# Nanobody designs against a PTS ascorbate-specific IIB component

The target was the ascorbate-specific IIB component of the PTS system from Entomoplasmatales.

Target sequence: MKFVAVCGQGLGSSLIIEMSIRDILISMGRDDIEVEHTNLNSFNNGDPSIDAVICGIDLADSIDFENKIVLNNLLDKEEIEEKLSEFFKENAM

Starting nanobody, numbered sequentially along the chain: QVQLQESGGGLVQAGSSLRLACAATGSIVEDMIVGWYRQAPGKQRGMVAIIFNDGRRLYADSVKGRFTISRDNAKNTVYLQMNSLKPEDTATYYCHAIRVDYTDPKGTIPEYWGQGTQVTVSS

Predicted complex (target, then binder):
Amino acid sequence: MKFVAVCGQGLGSSLIIEMSIRDILISMGRDDIEVEHTNLNSFNNGDPSIDAVICGIDLADSIDFENKIVLNNLLDKEEIEEKLSEFFKENAM
Amino acid sequence: QVQLQESGGGLVQAGSSLRLACAATGSIVEDMIVGWYRQAPGKQRGMVAIIFNDGRRLYADSVKGRFTISRDNAKNTVYLQMNSLKPEDTATYYCHAIRVDYTDPKGTIPEYWGQGTQVTVSS
């Protein structure tokens, strides 16, 4: 199972966002979920290996993908946990 | 506004040590995730080391055991101690930081880069 963080950040920030999300998923008992990062230009919405996209509000309307997890703050642990929990409940994961 | 100033670069022989410093103004380093990145001519900028706000440290495989990242909160400065330097370590070294408690209204996370300091390791 793979989640992809799509952000408009540079190399350093994108890596940090990916690692933050990965650490949170592990703390929720979901170390079975792989996390990657990409930018909007490189994102492939037709990739069948992608189960969900994580993005900020600024990119949400630009990303054509069904399973989107939209965040106000990509580094807010409490928000990320809340939004992931809601996503898992709504999608029976 | 956060500003980062690197120092400590230079020309040294292989096997030598250098300590790079990244002095921050405009925010405190303990509220930031701070990292060192390097870029050699014709190559992409790559991660060297990161120190997280909670004190966790991450290193590129190529520098593990030789480089140490640390934070001095009193001086508002992050250091990269570089030991056993090799010619392959020759690059411009850049300090990078983000604030963990801030997003702009567009949901992007502000990132800050220093101007870079040159490290040249001769054989």
């Amino acid at each position: 199972m793979k989640f992809v963080a799509v952000c408009g950040q540079g190399l350093g920030s994108s890596l940090i966002i990916e690692m933050s999300i990965r650490d949170i998923l592990i703390s929720m008992g979901r170390d079975d979920i792989e996390v990657e990062h990409t930018n909007l230009n490189s994102f492939n919405n037709g990739d069948p290996s992608i189960d969900a996209v994580i993005c900020g509000i600024d990119l949400a309307d630009s990303i054509d993908f069904e399973n989107k997890i939209v965040l106000n703050n990509l580094l807010d642990k409490e928000e990320i946990e809340e939004k992931l929990s809601e996503f898992f409940k709504e999608n029976a994961m | 506004q956060v500003q980062l100033q690197e120092s400590g670069g230079g020309l040294v022989q292989a096997g030598s040590s250098l300590r790079l410093a990244c002095a921050a103004t405009g925010s405190i380093v303990e509220d930031m995730i701070v990292g060192w990145y390097r870029q050699a001519p014709g190559k992409q900028r790559g991660m060297v080391a990161i120190i997280f706000n909670d004190g966790r440290r991450l290193y590129a495989d190529s520098v593990k055991g030789r480089f140490t990242i640390s934070r001095d909160n009193a001086k508002n400065t992050v250091y990269l101690q570089m030991n056993s330097l090799k010619p392959e370590d020759t690059a411009t070294y850049y300090c990078h930081a983000i604030r963990v408690d801030y997003t702009d209204p567009k949901g992007t996370i502000p990132e800050y880069w220093g101007q870079g300091t040159q490290v040249t390791v001769s054989s």

All structures and binding changes came from computational predictions of the interface, and none was measured.

## Design 1: R56→P + E111→M

Incorporating R56→P + E111→M into the starting nanobody, the current lead, reduced predicted affinity. R56 in CDR2 had formed a salt bridge with target D23, while E111 in CDR3 had hydrogen-bonded to target S13 and the G10 backbone. Neither new side chain could be expected to reproduce those bonds, and the variant could not be placed reliably.

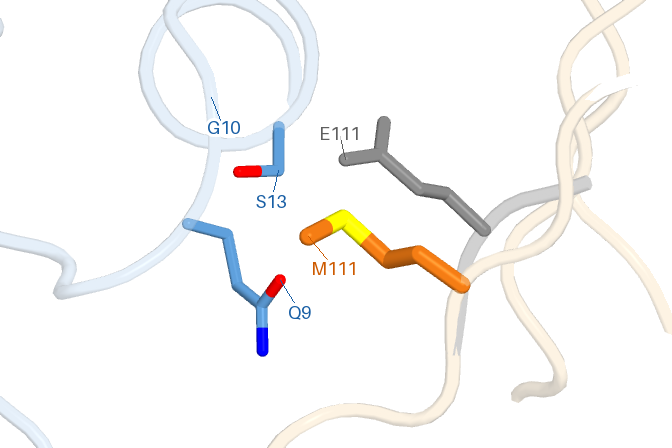
E111→M near target Q9, G10 and S13, with the old side chain gray, the new one orange and target residues blue. These views use one predicted model apiece and draw its polar contacts as dashes; a bond that most other predictions lack is treated as absent in the text.

## Design 2: R56→K + E111→Y

For the R56→K + E111→Y variant, modelled binding deteriorated. Lysine kept the positive charge that had paired with target D23, but tyrosine put a bulky, neutral ring where a carboxylate had bonded to target G10 and S13. No dependable complex emerged, and either replacement could have been responsible.

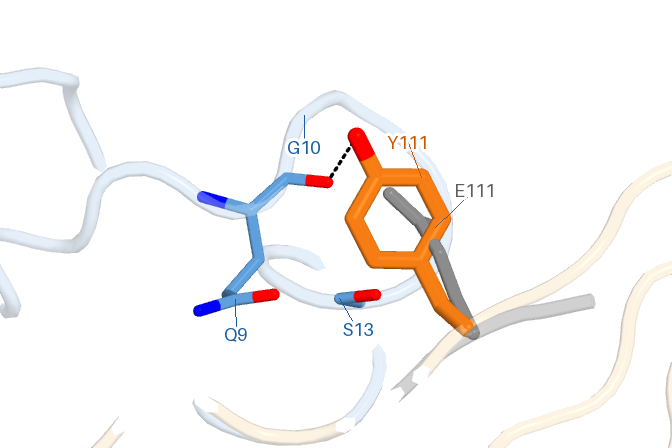
E111→Y beside target Q9, G10 and S13.

## Design 3: F52→L + R56→P

Applied to the current lead, F52→L + R56→P disfavored predicted binding. F52 in CDR2 had only grazed target M19, whereas R56 had supplied the salt bridge to target D23. Proline removed that charge and may also have strained the loop, though the uncertain binding mode left the cause open.

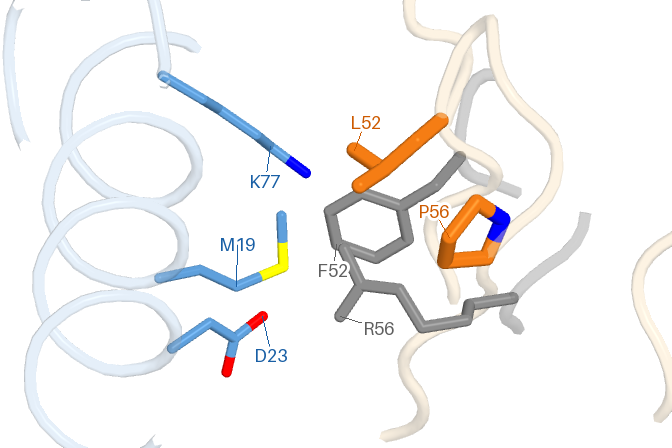
F52→L + R56→P with target M19, D23 and K77.

## Design 4: I50→G + I98→Y

The computed outcome for I50→G + I98→Y was negative for binding, with no credible placement on the target. I50 in CDR2 had lightly brushed target L15 and I16, and I98 in CDR3 had rested against target I16 and L75. Glycine may have left a gap, or tyrosine may have crowded this hydrophobic patch.

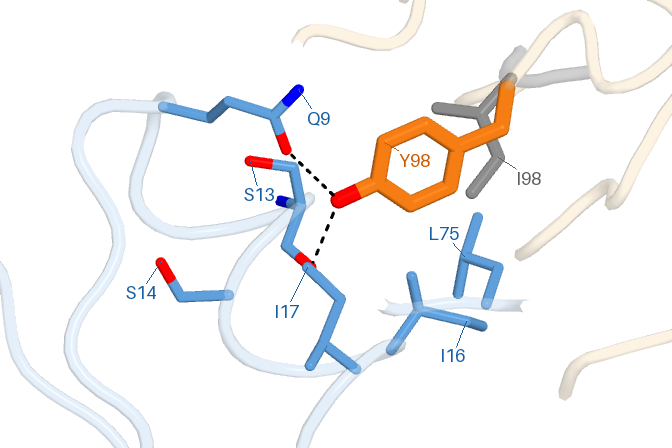
I98→Y among target Q9, S13, S14, I16, I17 and L75.

## Design 5: I98→Y + T108→S

Predicted affinity for I98→Y + T108→S was compromised, and the complex was again poorly defined. T108 in CDR3 had made only marginal contact with target Q9 and D58, and serine was a modest change. The recurring tyrosine, probably too large for the space by target I16 and L75, was the likelier cause.

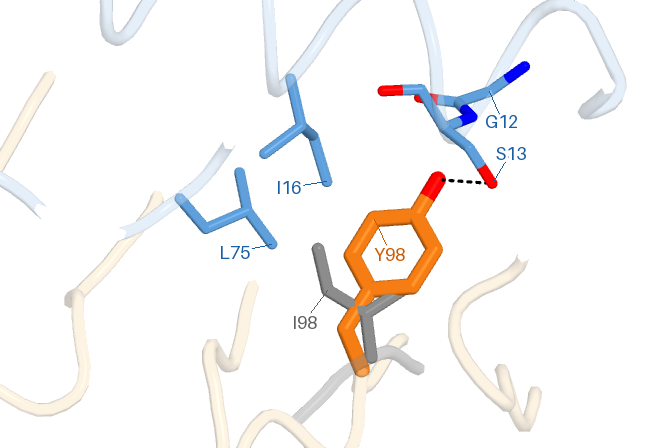
I98→Y with target G12, S13, I16 and L75.

## Design 6: I50→F + R99→M

Incorporating I50→F + R99→M did not appreciably alter predicted affinity. F50 made firmer contact with target I16, while M99 in CDR3 skimmed target L75 as arginine had. Binder I33 also reached target L75, M47 met target M19, and Y37 hydrogen-bonded to the target G12 backbone. These additions brought no clear benefit, and the lead stayed unchanged.

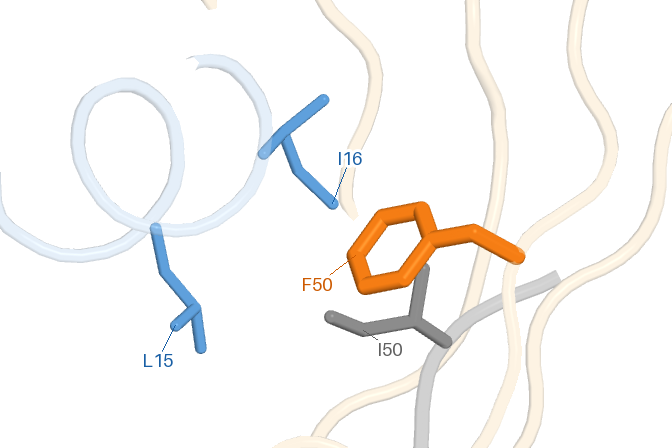
I50→F next to target L15 and I16.

## Design 7: R99→T + K106→Q

For the R99→T + K106→Q variant, computed binding remained about the same. T99 gave up a faint contact with target L75, and Q106 in CDR3 stayed at the fringe of target D58. Neither original positive charge appeared important, and neither replacement was kept.

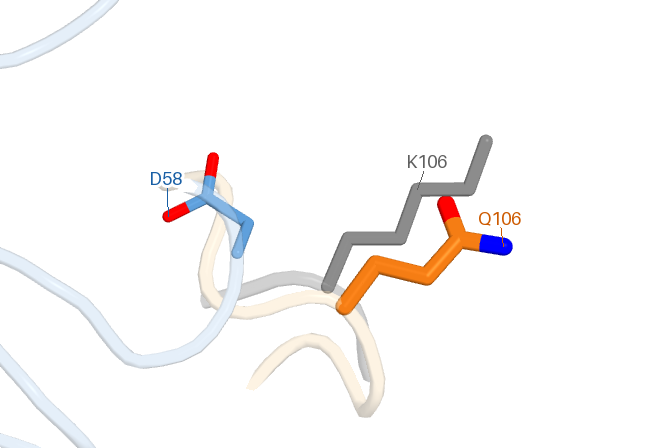
K106→Q near target D58.

## Design 8: F52→L + I109→L

Applied to the current lead, F52→L + I109→L weakened predicted binding and left the orientation unresolved. I109 in CDR3 had nestled against target I17, L74 and L75, its backbone hydrogen-bonding to target Q9. Leucine branches farther from the backbone and may have fitted poorly, but losing the F52 ring near target M19 could also have mattered.

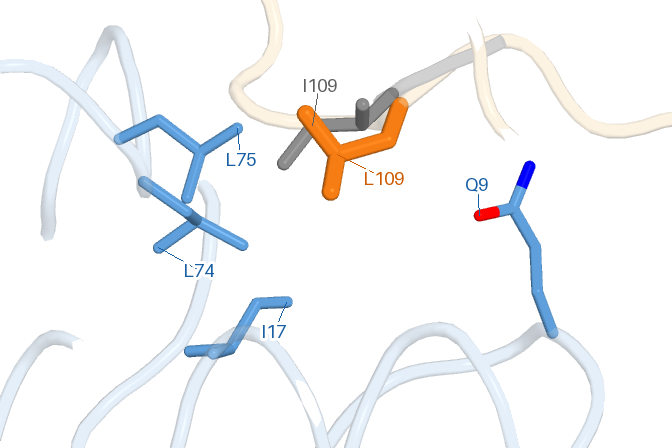
I109→L among target Q9, I17, L74 and L75.

## Design 9: R99→I + G107→A

Computed against the current lead, R99→I + G107→A was roughly flat for binding and was not retained. I99 had no persistent target contact. G107 in CDR3 had lain loosely by target D58, N72 and L74, whereas alanine pressed against target G56 and D58. Binder Y102 also met target D76. A methyl group at 107 thus seemed tolerated.

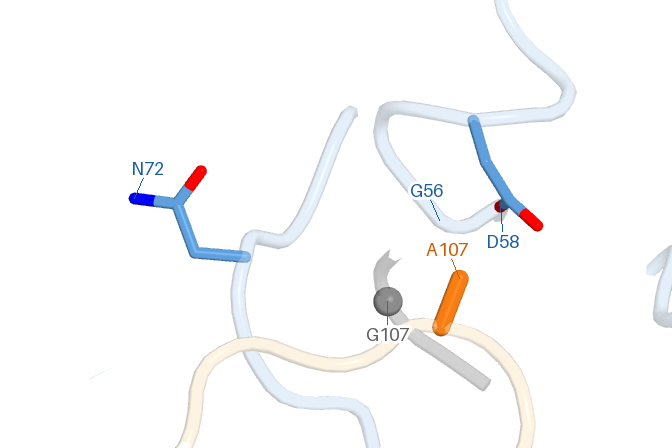
G107→A with target G56, D58 and N72.

## Design 10: K106→P

Predicted affinity for K106→P was improved, and this design became the current lead. Lysine had grazed target D58, and proline made similarly light contact with target I57, D58 and N72. The notable gain was next door, where binder G107 formed a backbone-to-backbone hydrogen bond with target N72. Proline restricts backbone rotation and may have held CDR3 in a shape suited to that bond.

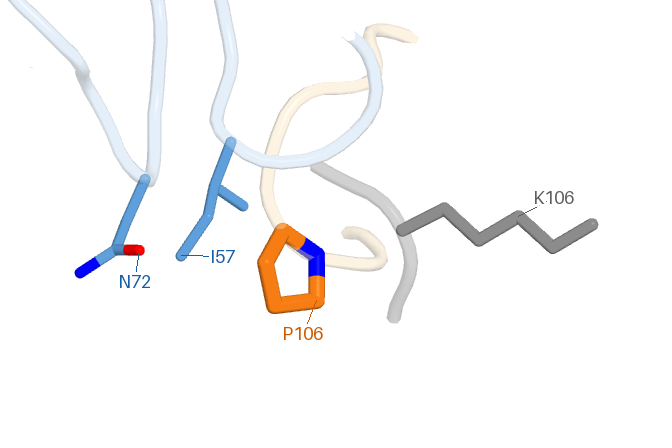
K106→P near target I57 and N72, with the old binder laid onto the new pose.

## Design 11: Y102→H + I109→V

Incorporating Y102→H + I109→V left predicted affinity essentially unaltered, so the lead stood. Neither residue at CDR3 position 102 engaged the target consistently. The shorter V109 kept target L74 and L75 but lost I17 and the backbone bond to Q9. Binder F52 also lost the contact with target M19 that it had in the lead. The contacts did not explain why these losses cost so little.

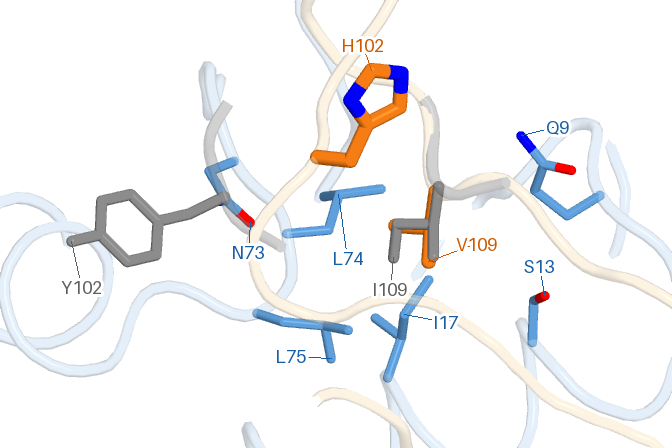
Y102→H + I109→V with target Q9, S13, I17, N73, L74 and L75.

## Design 12: I98→V + I109→V

For the I98→V + I109→V variant, modelled binding improved, and both replacements entered the current lead. In the previous lead, I98 had leaned on target I16, whereas V98 also reached S13 and L75. This time V109 preserved the contacts with target I17, L74 and L75 and the backbone bond to Q9. The smaller side chains may have let CDR3 settle closer to the target helix. Design 11 pointed toward a role for V98, though it was never tested alone.

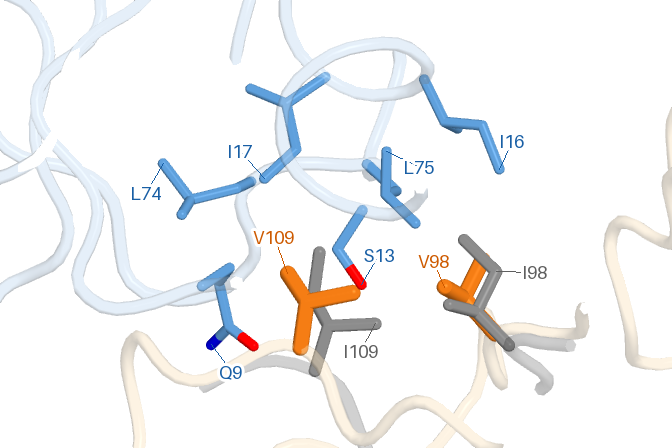
I98→V + I109→V against target Q9, S13, I16, I17, L74 and L75.

## Design 13: R56→Q + E111→P

Applied to the current lead, R56→Q + E111→P strongly disfavored predicted binding, and no trustworthy arrangement was found. Glutamine lacked the charge for a salt bridge with target D23. Proline could not replace the hydrogen bonds from E111 to the target G10 and S13 backbones and the S13 side chain. Both losses plausibly contributed.

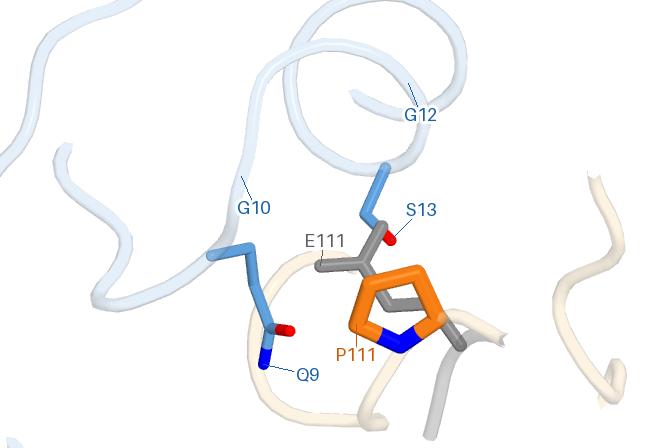
E111→P near target Q9, G10, G12 and S13, with the variant laid onto the earlier design's pose.

## Design 14: L58→K + T103→P

The computed outcome for L58→K + T103→P was strongly positive for binding, making this the current lead. Binder L58 in CDR2 had lain against target M19. Lysine instead joined R56 in salt-bridging target D23, while binder I50 took up contact with M19. P103 in CDR3 touched target N73 as threonine had.

Binder V109 gained contact and a backbone hydrogen bond with target S13, while E111 lost some close contact there. The added charge pair and a stiffer CDR3 may both have helped, but their shares could not be separated.

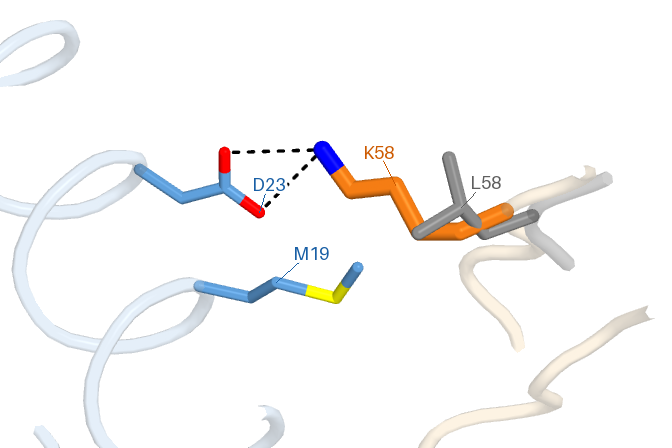
L58→K with target M19 and D23.

## Design 15: F52→P + P110→F

Predicted affinity for F52→P + P110→F was severely compromised, and the nanobody shifted on the target. P52 still met target M19, but F110 in CDR3 lost proline's slight contact with target S13. Binder K58 left target D23 for E18, coming close to the like charge of target R22. Binder Y37 and V98 also lost target G12 and S13, respectively. Moving backbone constraints in both loops may have upset the fit.

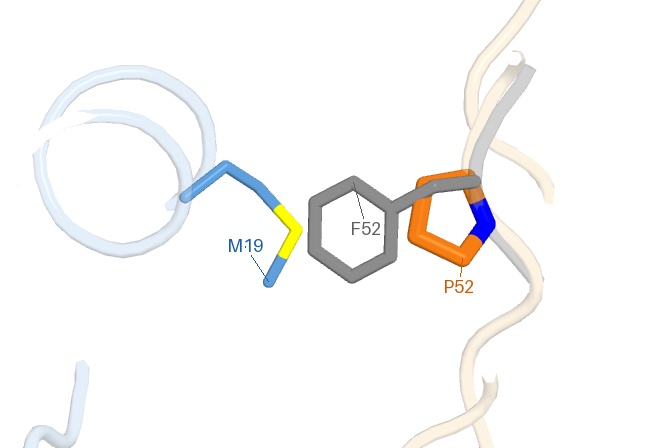
F52→P beside target M19, with the old binder laid onto the new pose.

## Design 16: V98→Y + G107→L

Incorporating V98→Y + G107→L sharply reduced predicted affinity and gave no convincing complex. V98 had fitted against target S13, I16 and L75, and G107 had bonded to the target N72 backbone. Tyrosine at 98 had already featured in weaker designs, and leucine may have overfilled a site that earlier accepted alanine.

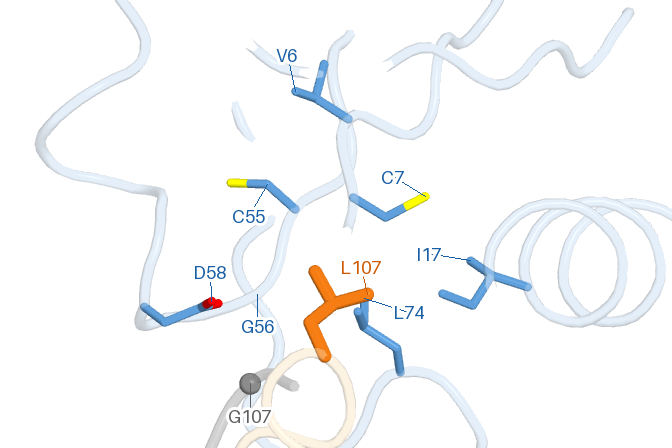
G107→L among target V6, C7, I17, C55, G56, D58 and L74, with the variant laid onto the earlier design's pose.

## Design 17: V109→W

For the V109→W variant, computed binding deteriorated greatly. Tryptophan still touched target S13, I17, L74 and L75, added Q9, and switched its backbone bond from S13 to Q9. Binder E111 gained a bond to the target G10 backbone. However, binder V100 lost its backbone bond to target N73 and its contact with L75, and F52 lost target M19. The large ring probably displaced other parts of the interface.

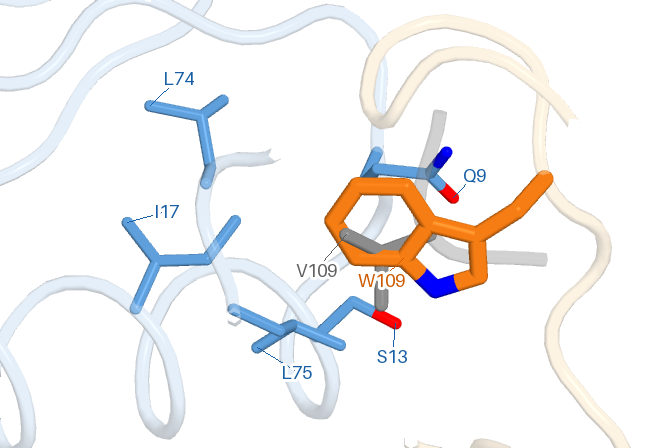
V109→W with target Q9, S13, I17, L74 and L75, with the old binder laid onto the new pose.

## Design 18: E111→R

Applied to the current lead, E111→R heavily disfavored predicted binding and left the complex ill-defined. Glutamate had sat against target G10, hydrogen-bonding to the G12 and S13 backbones and the S13 side chain. Backbone NH groups at the start of a helix typically welcome a negative charge, which would make the longer, positive arginine a poor match. This single replacement showed the position's importance directly.

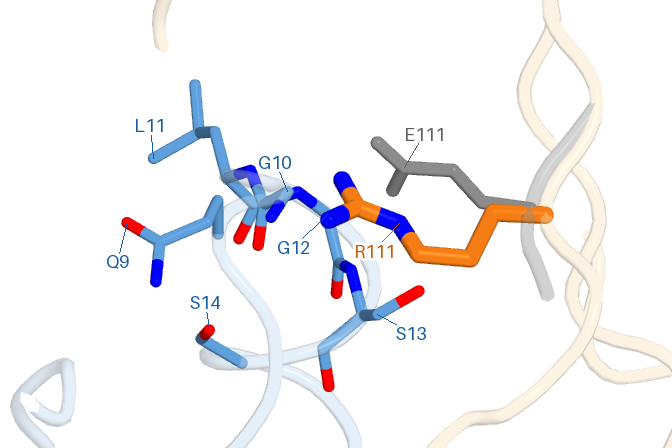
E111→R near target Q9 through S14, with the variant laid onto the earlier design's pose.

## Overall best design

Design 14 was best overall, carrying L58→K + I98→V + T103→P + K106→P + I109→V. Its interface was modelled with confidence, and its predicted binding was far better than that of the starting nanobody.

Final sequence: QVQLQESGGGLVQAGSSLRLACAATGSIVEDMIVGWYRQAPGKQRGMVAIIFNDGRRKYADSVKGRFTISRDNAKNTVYLQMNSLKPEDTATYYCHAVRVDYPDPPGTVPEYWGQGTQVTVSS

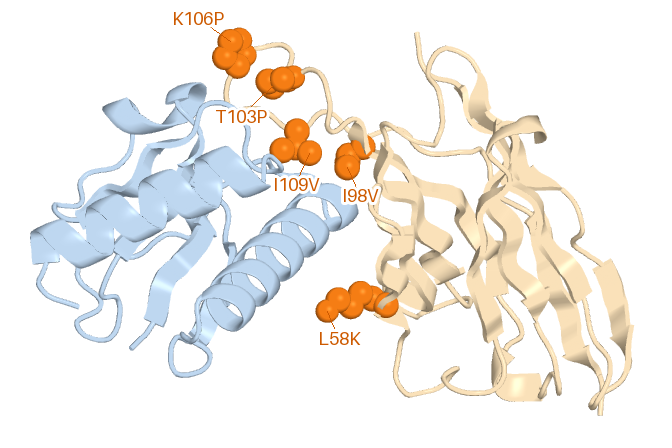
The whole final complex, with the target pale blue, the binder pale orange and side chains that differ from the start as orange spheres.

## What the predictions favored

The predictions favored polar anchors at both ends of the target's G12–D23 helix. Binder E111 supplied a carboxylate for target G12 and S13, while R56 and K58 supplied positive charges for target D23. Every design replacing E111 or R56 fared worse, although R56 was never changed alone.

Between these anchors, the target favored hydrophobic contact. Binder V98 and V109 provided compact, branched side chains against target I16, I17, L74 and L75. Binder I33 covered target I16, while I50 and F52 covered M19. Framework Y37 and M47 met target G12 and L15, and binder H96 also lay against G12.

Along target N72 and N73, the favored CDR3 had prolines at 103 and 106 and backbone hydrogen bonds from V100 and G107. Positions 99 and 102 appeared tolerant of change.

The predictions argued against tryptophan at 109 and against losing the carboxylate at 111. Tyrosine at 98, leucine at 107 and replacements of F52 were also suspect, though seen only in pairs. Extra local contacts did not ensure better predicted binding, particularly when added bulk came at the expense of contacts elsewhere.